Biochemist: The target is SycD, the type III secretion low calcium response chaperone from Gammaproteobacteria: MNDQNIDQLSGEEMEDMLMEFFGKGGTFKDLKNMSEDAMEAIYSVAYNLYQGGKYEEAQKVFQFLCFYDHFNRKYFLGLGACQQMQKQFESAIEIFTFALVLDEHDPRPMIYIGDCHLAMGDKTKARQSYESAIEWASESSEYDDEKQRAAEMLNNLTDSEESE

The starting nanobody, numbered sequentially along its chain, is: EVQLVESGGGLVQPGGSLRLSCAASGRPSSFYAMGWYRQAPGKGRELVAGITSSSPPGGYADSVKGRFTISRDNAKNTLYLQMNSLRPEDTAVYYCAFIELNYDESSGTITIYWGQGTLVTVSS

A model of the two together, with the target as the first chain:
């Protein structure tokens, strides 16, 4: 693509460049010498595309981020979220499963796996996934909000099954 | 259940190459990830490269990017790590691991299977 220094682009210039680059079939090897600041700017573009409902476009940017920085958990969570919103639940579950190895105490990937099963109508696997998310989380308070959400989802599933 | 057997380790000079293999037996479940970990003397175990069942290409630690390649052969149920341009810092016991989602009523949903490890020594 153009030989512009990514570190010197505004956020809007970055978004325009990435949309043009990926729209023209550019390859990841063309984006060399990436700084941490450039990676964060690209992440912000992907996040904004996701927030704007442009899930296919956001997915391409998250795939680049995952390919370039292979063990950054937030990039994998973003990729899985894009797939989930496009109803590609099985693919999302595989990405979230890989994210489990990137932080042994983070329950979010297993919670999102539960969300995918619930969206597919498998209440049994959803329940088991939320239960496992709580077990996966450390005993520290770091993930209390996430554990509380998982517990609320479990309660909702139990109440729904009893009403049937 | 999955049983993992690693092979391919050995002694190699700096700049050399090795190919590690991890042969899996048993029935793999749905929705798993696979990876290579290593443990150098006096250090903790670290993830080196990982791959999902359906989403190539693999992921790599910064220290091995461009030198190592993870791959799998679904027909042989085997995971590979091609290690090129080896450095003394790559000396470690290398382990393969499979991560399985197991949805039965009596156990936790996440299961990690570990191999026994294969030693890689890079020295002159």
């Amino acid at each position: 693509m153009n030989d512009q220094n990514i570190d010197q682009l505004s956020g809007e210039e970055m978004e325009d460049m990435l949309m043009e680059f990926f729209g023209k079939g550019g390859t990841f090897k063309d984006l060399k010498n990436m700084s941490e600041d450039a990676m964060e700017a690209i992440y912000s573009v992907a996040y904004n595309l996701y927030q704007g409902g442009k899930y296919e476009e956001a997915q391409k940017v998250f795939q680049f981020l995952c390919f370039y920085d292979h063990f950054n958990r937030k990039y994998f969570l973003g990729l899985g979220a894009c797939q989930q919103m496009q109803k590609q639940f099985e693919s999302a579950i595989e990405i979230f499963t890989f994210a489990l190895v990137l932080d042994e105490h983070d329950p979010r990937p297993m919670i999102y796996i539960g969300d995918c099963h619930l969206a597919m109508g498998d209440k049994t696997k959803a329940r088991q996934s939320y239960e496992s998310a709580i077990e996966w989380a450390s005993e520290s308070s770091e993930y209390d909000d996430e554990k509380q959400r998982a517990a609320e989802m479990l309660n909702n599933l139990t109440d729904s099954e009893e009403s049937e | 259940e999955v049983q993992l057997v690693e092979s391919g380790g050995g002694l190699v000079q700096p700049g050399g190459s090795l190919r590690l293999s991890c042969a899996a037996s048993g029935r793999p479940s749905s929705f798993y990830a696979m990876g290579w970990y290593r443990q150098a003397p006096g250090k903790g175990r670290e993830l080196v490269a990982g791959i999902t069942s359906s989403s190539p290409p693999g992921g790599y630690a910064d220290s091995v990017k461009g030198r190592f390649t993870i791959s799998r052969d679904n027909a042989k149920n085997t995971l590979y790590l091609q290690m090129n341009s080896l450095r003394p810092e790559d000396t470690a016991v290398y382990y393969c691991a499979f991560i399985e989602l197991n949805y039965d009523e009596s156990s936790g949903t996440i299961t990690i299977y570990w191999g026994q490890g294969t030693l890689v020594t890079v020295s002159s």

Structural biologist: All the structures and outcomes here are model predictions, untested by experiment.

Biochemist: True or false: I51L+G58N+Y103F makes the nanobody a weaker binder.

Structural biologist: True, it is predicted to be far weaker, so the start remains our reference. In CDR3, Y103 hydrogen-bonds to the target's H117 and S129, while I51 and G58 in CDR2 only graze the target. Losing the tyrosine hydroxyl may matter, but the variant has no reliable placement, and the changes can't be separated.

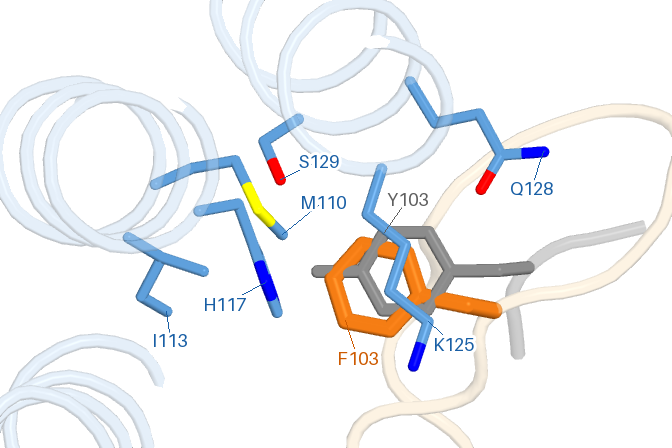
Y103F beside target H117, K125, Q128 and S129, with the old side chain gray, the new one orange and target residues blue. Dashes in these pictures mark polar contacts in a single prediction; the text goes by what most predictions agree on, which may be fewer bonds.

Biochemist: True or false: S54R would boost affinity.

Structural biologist: False; predicted affinity goes down. S54, in CDR2, hydrogen-bonds to the target's E94. Arginine offers a complementary charge, yet no convincing complex emerges, which suggests a small hydroxyl side chain fits better.

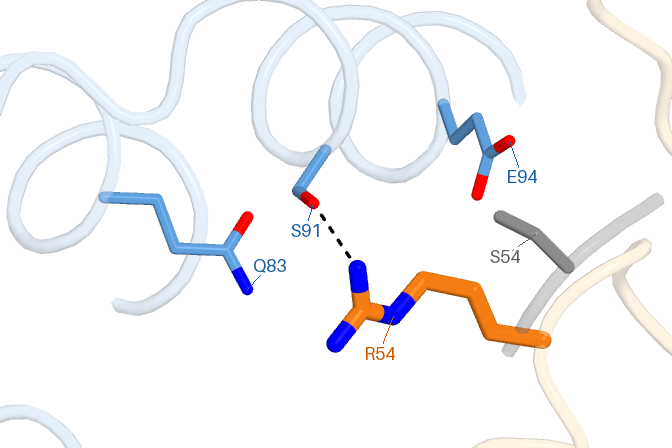
S54R with target Q83, S91 and E94.

Biochemist: Suppose someone swaps in A33V+T52I+S53Q. Is that an upgrade?

Structural biologist: Yes, a predicted upgrade, and our new reference. V33, in CDR1, adds the target's T97 to alanine's contact with F98. In CDR2, T52 meets only F98, whereas isoleucine also reaches F76, E94 and I95. Q53 gives up serine's hydrogen bond to E94, so fuller coverage of this largely hydrophobic patch probably outweighs that loss.

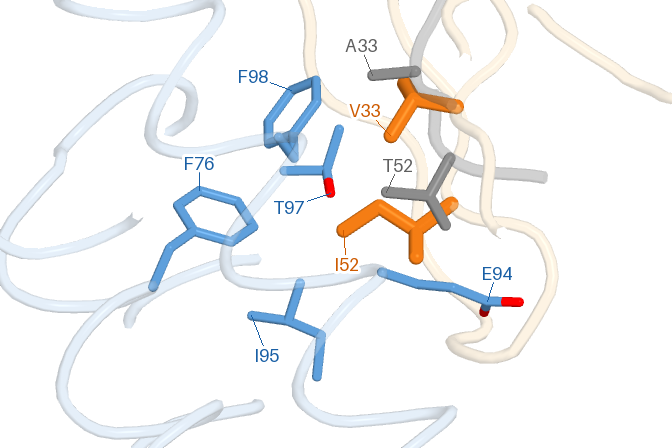
T52I and A33V with target F76, E94, I95, T97 and F98.

Biochemist: True or false: the S107N+I110L variant would outperform that reference.

Structural biologist: True, it is expected to, and it becomes the reference. Both changes lie in CDR3. S107 only brushes the target, but asparagine rests against its S132 and hydrogen-bonds to E135. L110 keeps isoleucine's contact with target L100 and adds V101. Either the longer polar reach or the hydrophobic fit could be responsible.

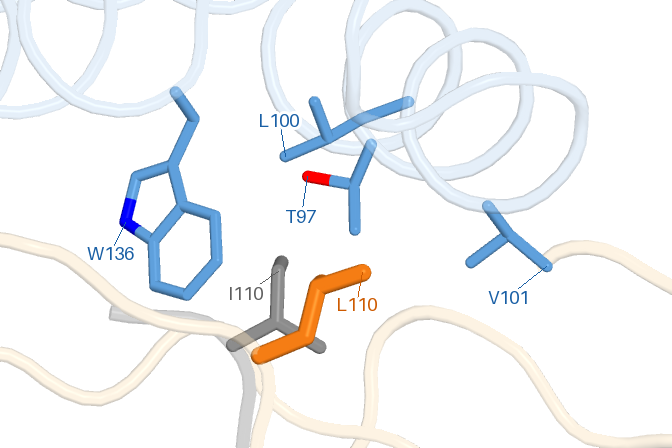
I110L with target T97, L100, V101 and W136.

Biochemist: Does S55D+G59L+L110T weaken binding?

Structural biologist: Yes, sharply in the prediction, with no dependable binding arrangement. S55 and G59, in CDR2, make only glancing contact beforehand. Leucine might crowd the target's H70, F71 and F98, and threonine offers less hydrophobic surface to its L100 and V101, but those are guesses.

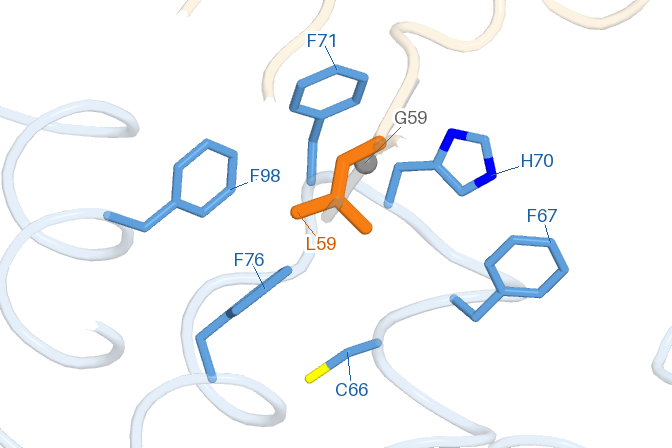
G59L with target H70, F71, F76 and F98.

Biochemist: Would P57S+G59T raise affinity?

Structural biologist: No, computed affinity falls. S57 touches the target's F67, and T59 hydrogen-bonds to the backbone of C66 while meeting F71, F76 and F98. However, the binder's I52 loses F76 and F98, so the new CDR2 contacts may come at the expense of better ones.

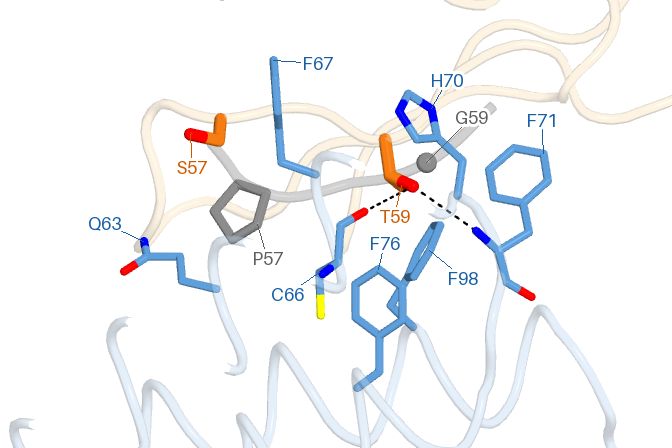
G59T and P57S with target C66, F67, F71, F76 and F98.

Biochemist: Suppose we try S54R+G58L. An upgrade?

Structural biologist: No, a large predicted downgrade. Here R54 forms a salt bridge with the target's E94, where serine has a hydrogen bond, and L58 lies against F76 and F98, which glycine scarcely reaches. These contacts don't explain the decline, though S54R also fares poorly alone.

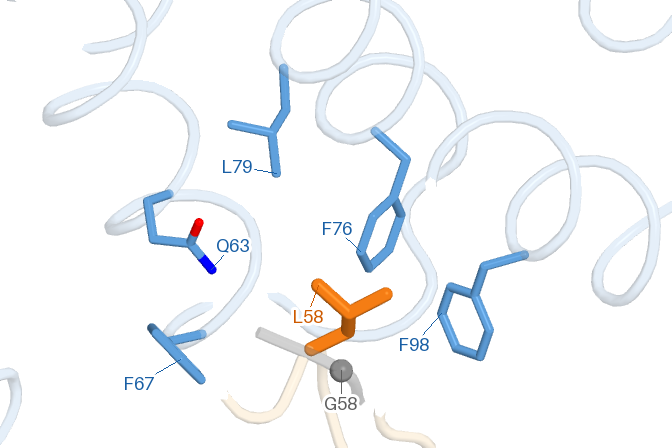
G58L with target F67, F76, L79 and F98.

Biochemist: Would S54D+L101K outperform the reference?

Structural biologist: No, it is predicted to fall far short, and its placement is uncertain. Aspartate would put a negative charge beside the target's E94, serine's hydrogen-bond partner. In CDR3, lysine would bring a charge to where leucine touches the target's hydrophobic M110 and I113. Either could be costly.

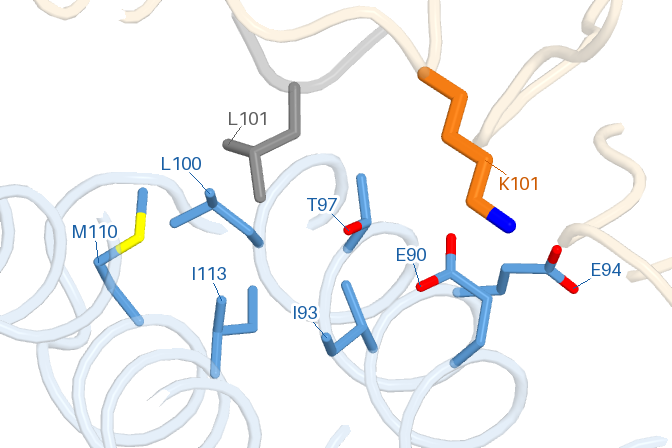
L101K, laid onto the earlier design's pose, with target T97, L100, M110 and I113.

Biochemist: True or false: G108A makes it a weaker binder.

Structural biologist: False, it is predicted to be stronger, and we carry it forward as the reference. Alanine keeps this CDR3 position's backbone hydrogen bond to the target's S132 and adds contact with M110. The methyl probably fills a small gap and may steady the loop. In CDR1, the binder's F31 also takes over from Y32 against target I93.

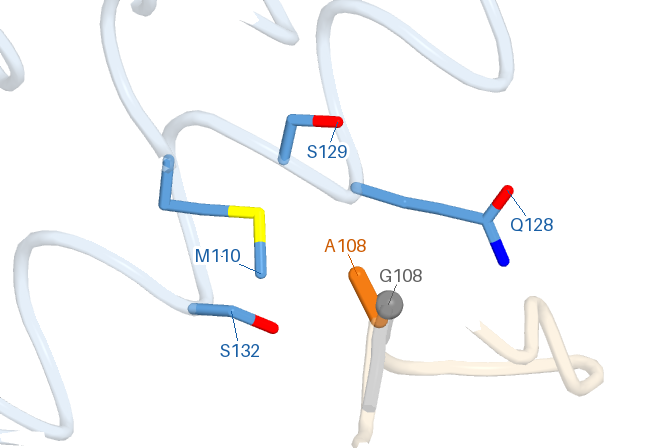
G108A with target M110, Q128, S129 and S132.

Biochemist: True or false: F31I+I99L would boost affinity.

Structural biologist: False; modelled affinity drops. F31 lies against the target's E90 and I93, while isoleucine finds no lasting contact, perhaps lacking the ring's reach. In CDR3, L99 still meets target V101, but the binder's L101 loses M110 and its L110 loses V101.

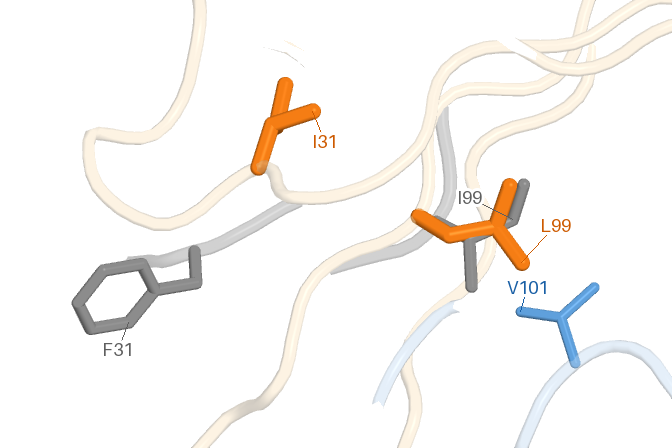
F31I and I99L, with the old binder laid onto the new pose and target V101 drawn.

Biochemist: Suppose someone swaps in I52M+L110P. Does binding benefit?

Structural biologist: No, a steep downgrade is predicted. Methionine keeps the target's F76, E94 and I95 but loses F98, and proline trades V101 for W136. CDR2 gains hydrogen bonds, yet the binder's Y103 and N107 lose theirs to S129 and E135. Proline's constrained backbone may distort CDR3.

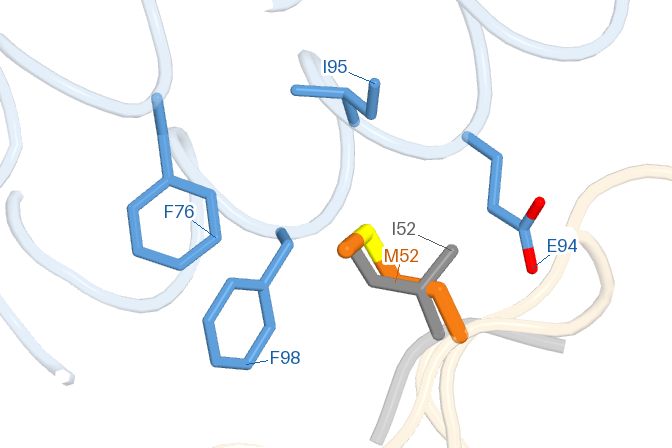
I52M with target F76, E94, I95 and F98.

Biochemist: True or false: S106H+A108M would beat the reference.

Structural biologist: False, it is expected to underperform. Position 106 stays peripheral with either residue. M108 extends beyond the target's M110 to I113 and S129, but the binder's L101 loses M110, and the Y103 bond to S129 and N107 bond to E135 disappear. Methionine may be pushing its neighbors aside where alanine fits among them.

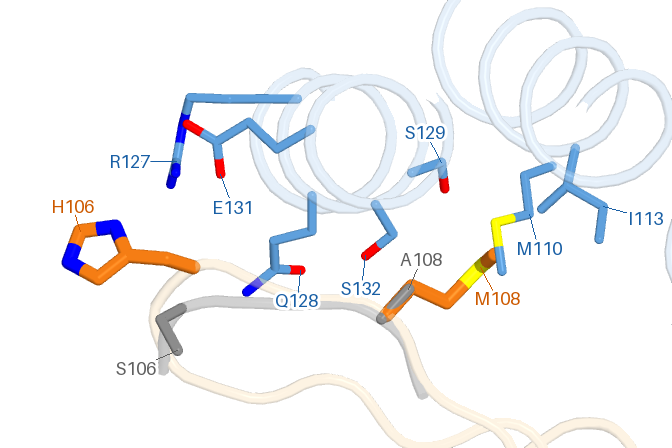
A108M and S106H with target M110, I113, Q128, S129, E131 and S132.

Biochemist: Does Q53W+I99V+E105S make a weaker binder?

Structural biologist: Yes, weaker in the model. Tryptophan, like glutamine, hardly reaches the target's E94, and V99 retains V101. In CDR3, S105 turns a faint contact with Q128 into a backbone hydrogen bond. The binder's V33 loses T97, but other contacts appear, so the cause is unclear.

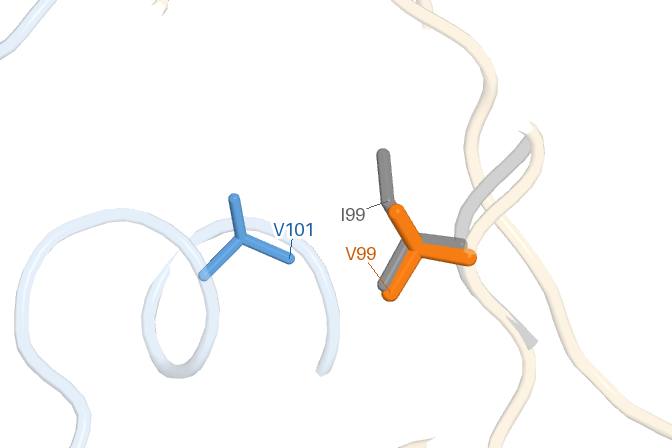
I99V with target V101.

Biochemist: Would I99Y+Y103W+T109I increase affinity?

Structural biologist: No, predicted affinity decreases. Y99 still meets the target's V101, and position 109 still only skims W136. W103 adds contact with I113 and keeps a hydrogen bond to S129, but loses tyrosine's bond to H117. The binder's N107 also loses E135, so extra bulk may not repay the missing polar pairings.

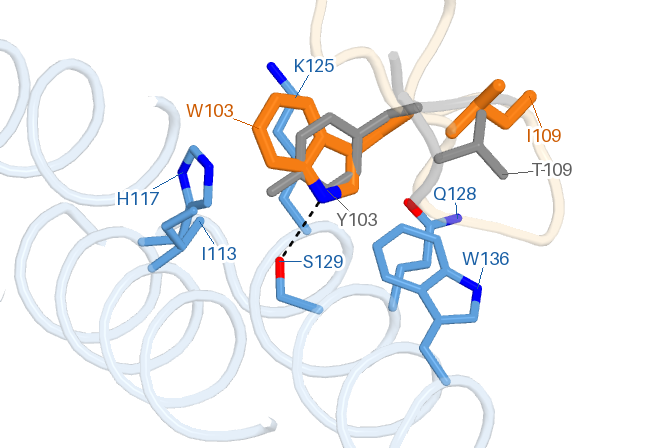
Y103W and T109I with target I113, H117, K125, Q128, S129 and W136.

Biochemist: Suppose we put in F31R+P57A+G59N. Is that an upgrade?

Structural biologist: No, a major predicted downgrade. R31 gives up the target's E90 and I93 and merely grazes E94. A57 keeps F67, and N59 presses against H70, F71, F76 and F98, where glycine makes little contact. The binder's L101 loses M110 and Y103 its bond to S129, hinting at disturbance well beyond the changed sites.

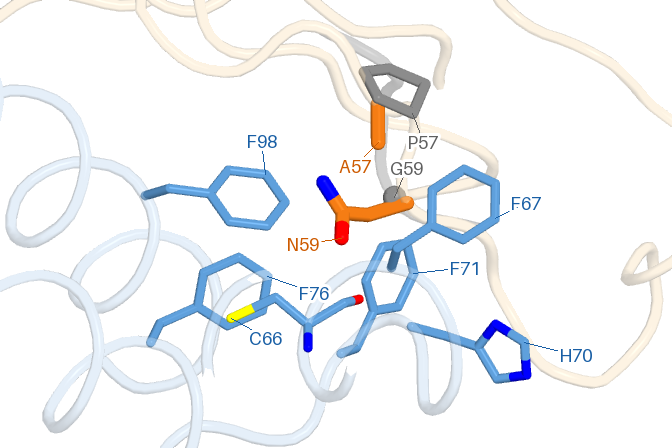
G59N and P57A with target F67, H70, F71, F76 and F98.

Biochemist: True or false: V33K+P57T+Y103N would outperform the reference.

Structural biologist: False, it is predicted to do far worse, with no trustworthy placement. Lysine puts a charge where valine meets the target's T97 and F98, and threonine replaces the proline ring beside F67. Asparagine is probably too short to match tyrosine's reach to H117 and S129. Any of these could contribute.

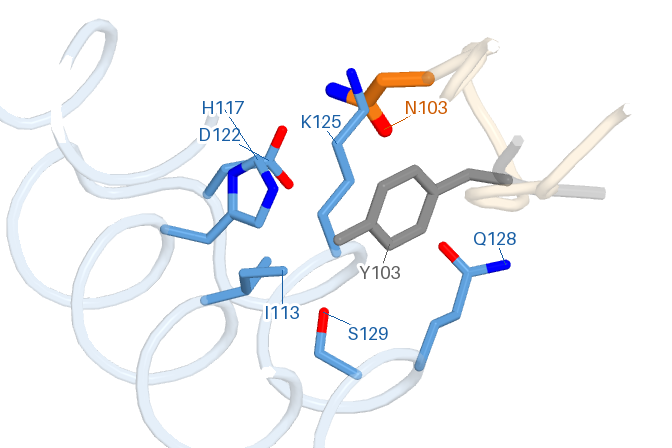
Y103N, laid onto the earlier design's pose, with target H117, K125, Q128 and S129.

Biochemist: Which design is best overall?

Structural biologist: The one from the G108A step, carrying A33V+T52I+S53Q+S107N+G108A+I110L. It has a confidently modelled interface and is predicted to bind far better than the start: EVQLVESGGGLVQPGGSLRLSCAASGRPSSFYVMGWYRQAPGKGRELVAGIIQSSPPGGYADSVKGRFTISRDNAKNTLYLQMNSLRPEDTAVYYCAFIELNYDESNATLTIYWGQGTLVTVSS

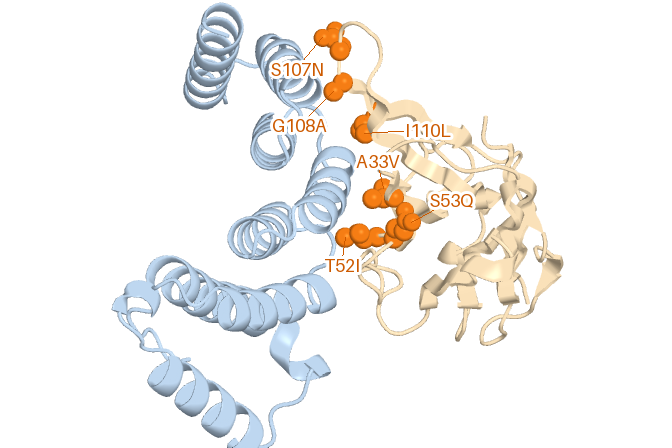
The final complex, with the target pale blue, the binder pale orange and side chains that differ from the start as orange spheres.

Biochemist: What does this target want from a binder?

Structural biologist: The predictions favor moderately sized hydrophobic side chains: V33 and I52 around the target's F98, I99 and L110 against its V101, and L101 with a small A108 against its M110. The binder's F31 supplies a ring beside I93. Its P57 meets F67, while framework residues L47, Y60, A61 and K65 hold the stretch from target Y68 to F71.

They also favor well-placed hydrogen bonds, from a small S54 to the target's E94, from Y103 to H117 and S129, and from N107 to E135.

They disfavor arginine at binder position 54 and, less certainly because those changes come in groups, charges at 31, 33 or 101, side chains at glycines 58 and 59, bulk at 108, and threonine or proline at 110. Added contacts look most useful when the existing ones survive.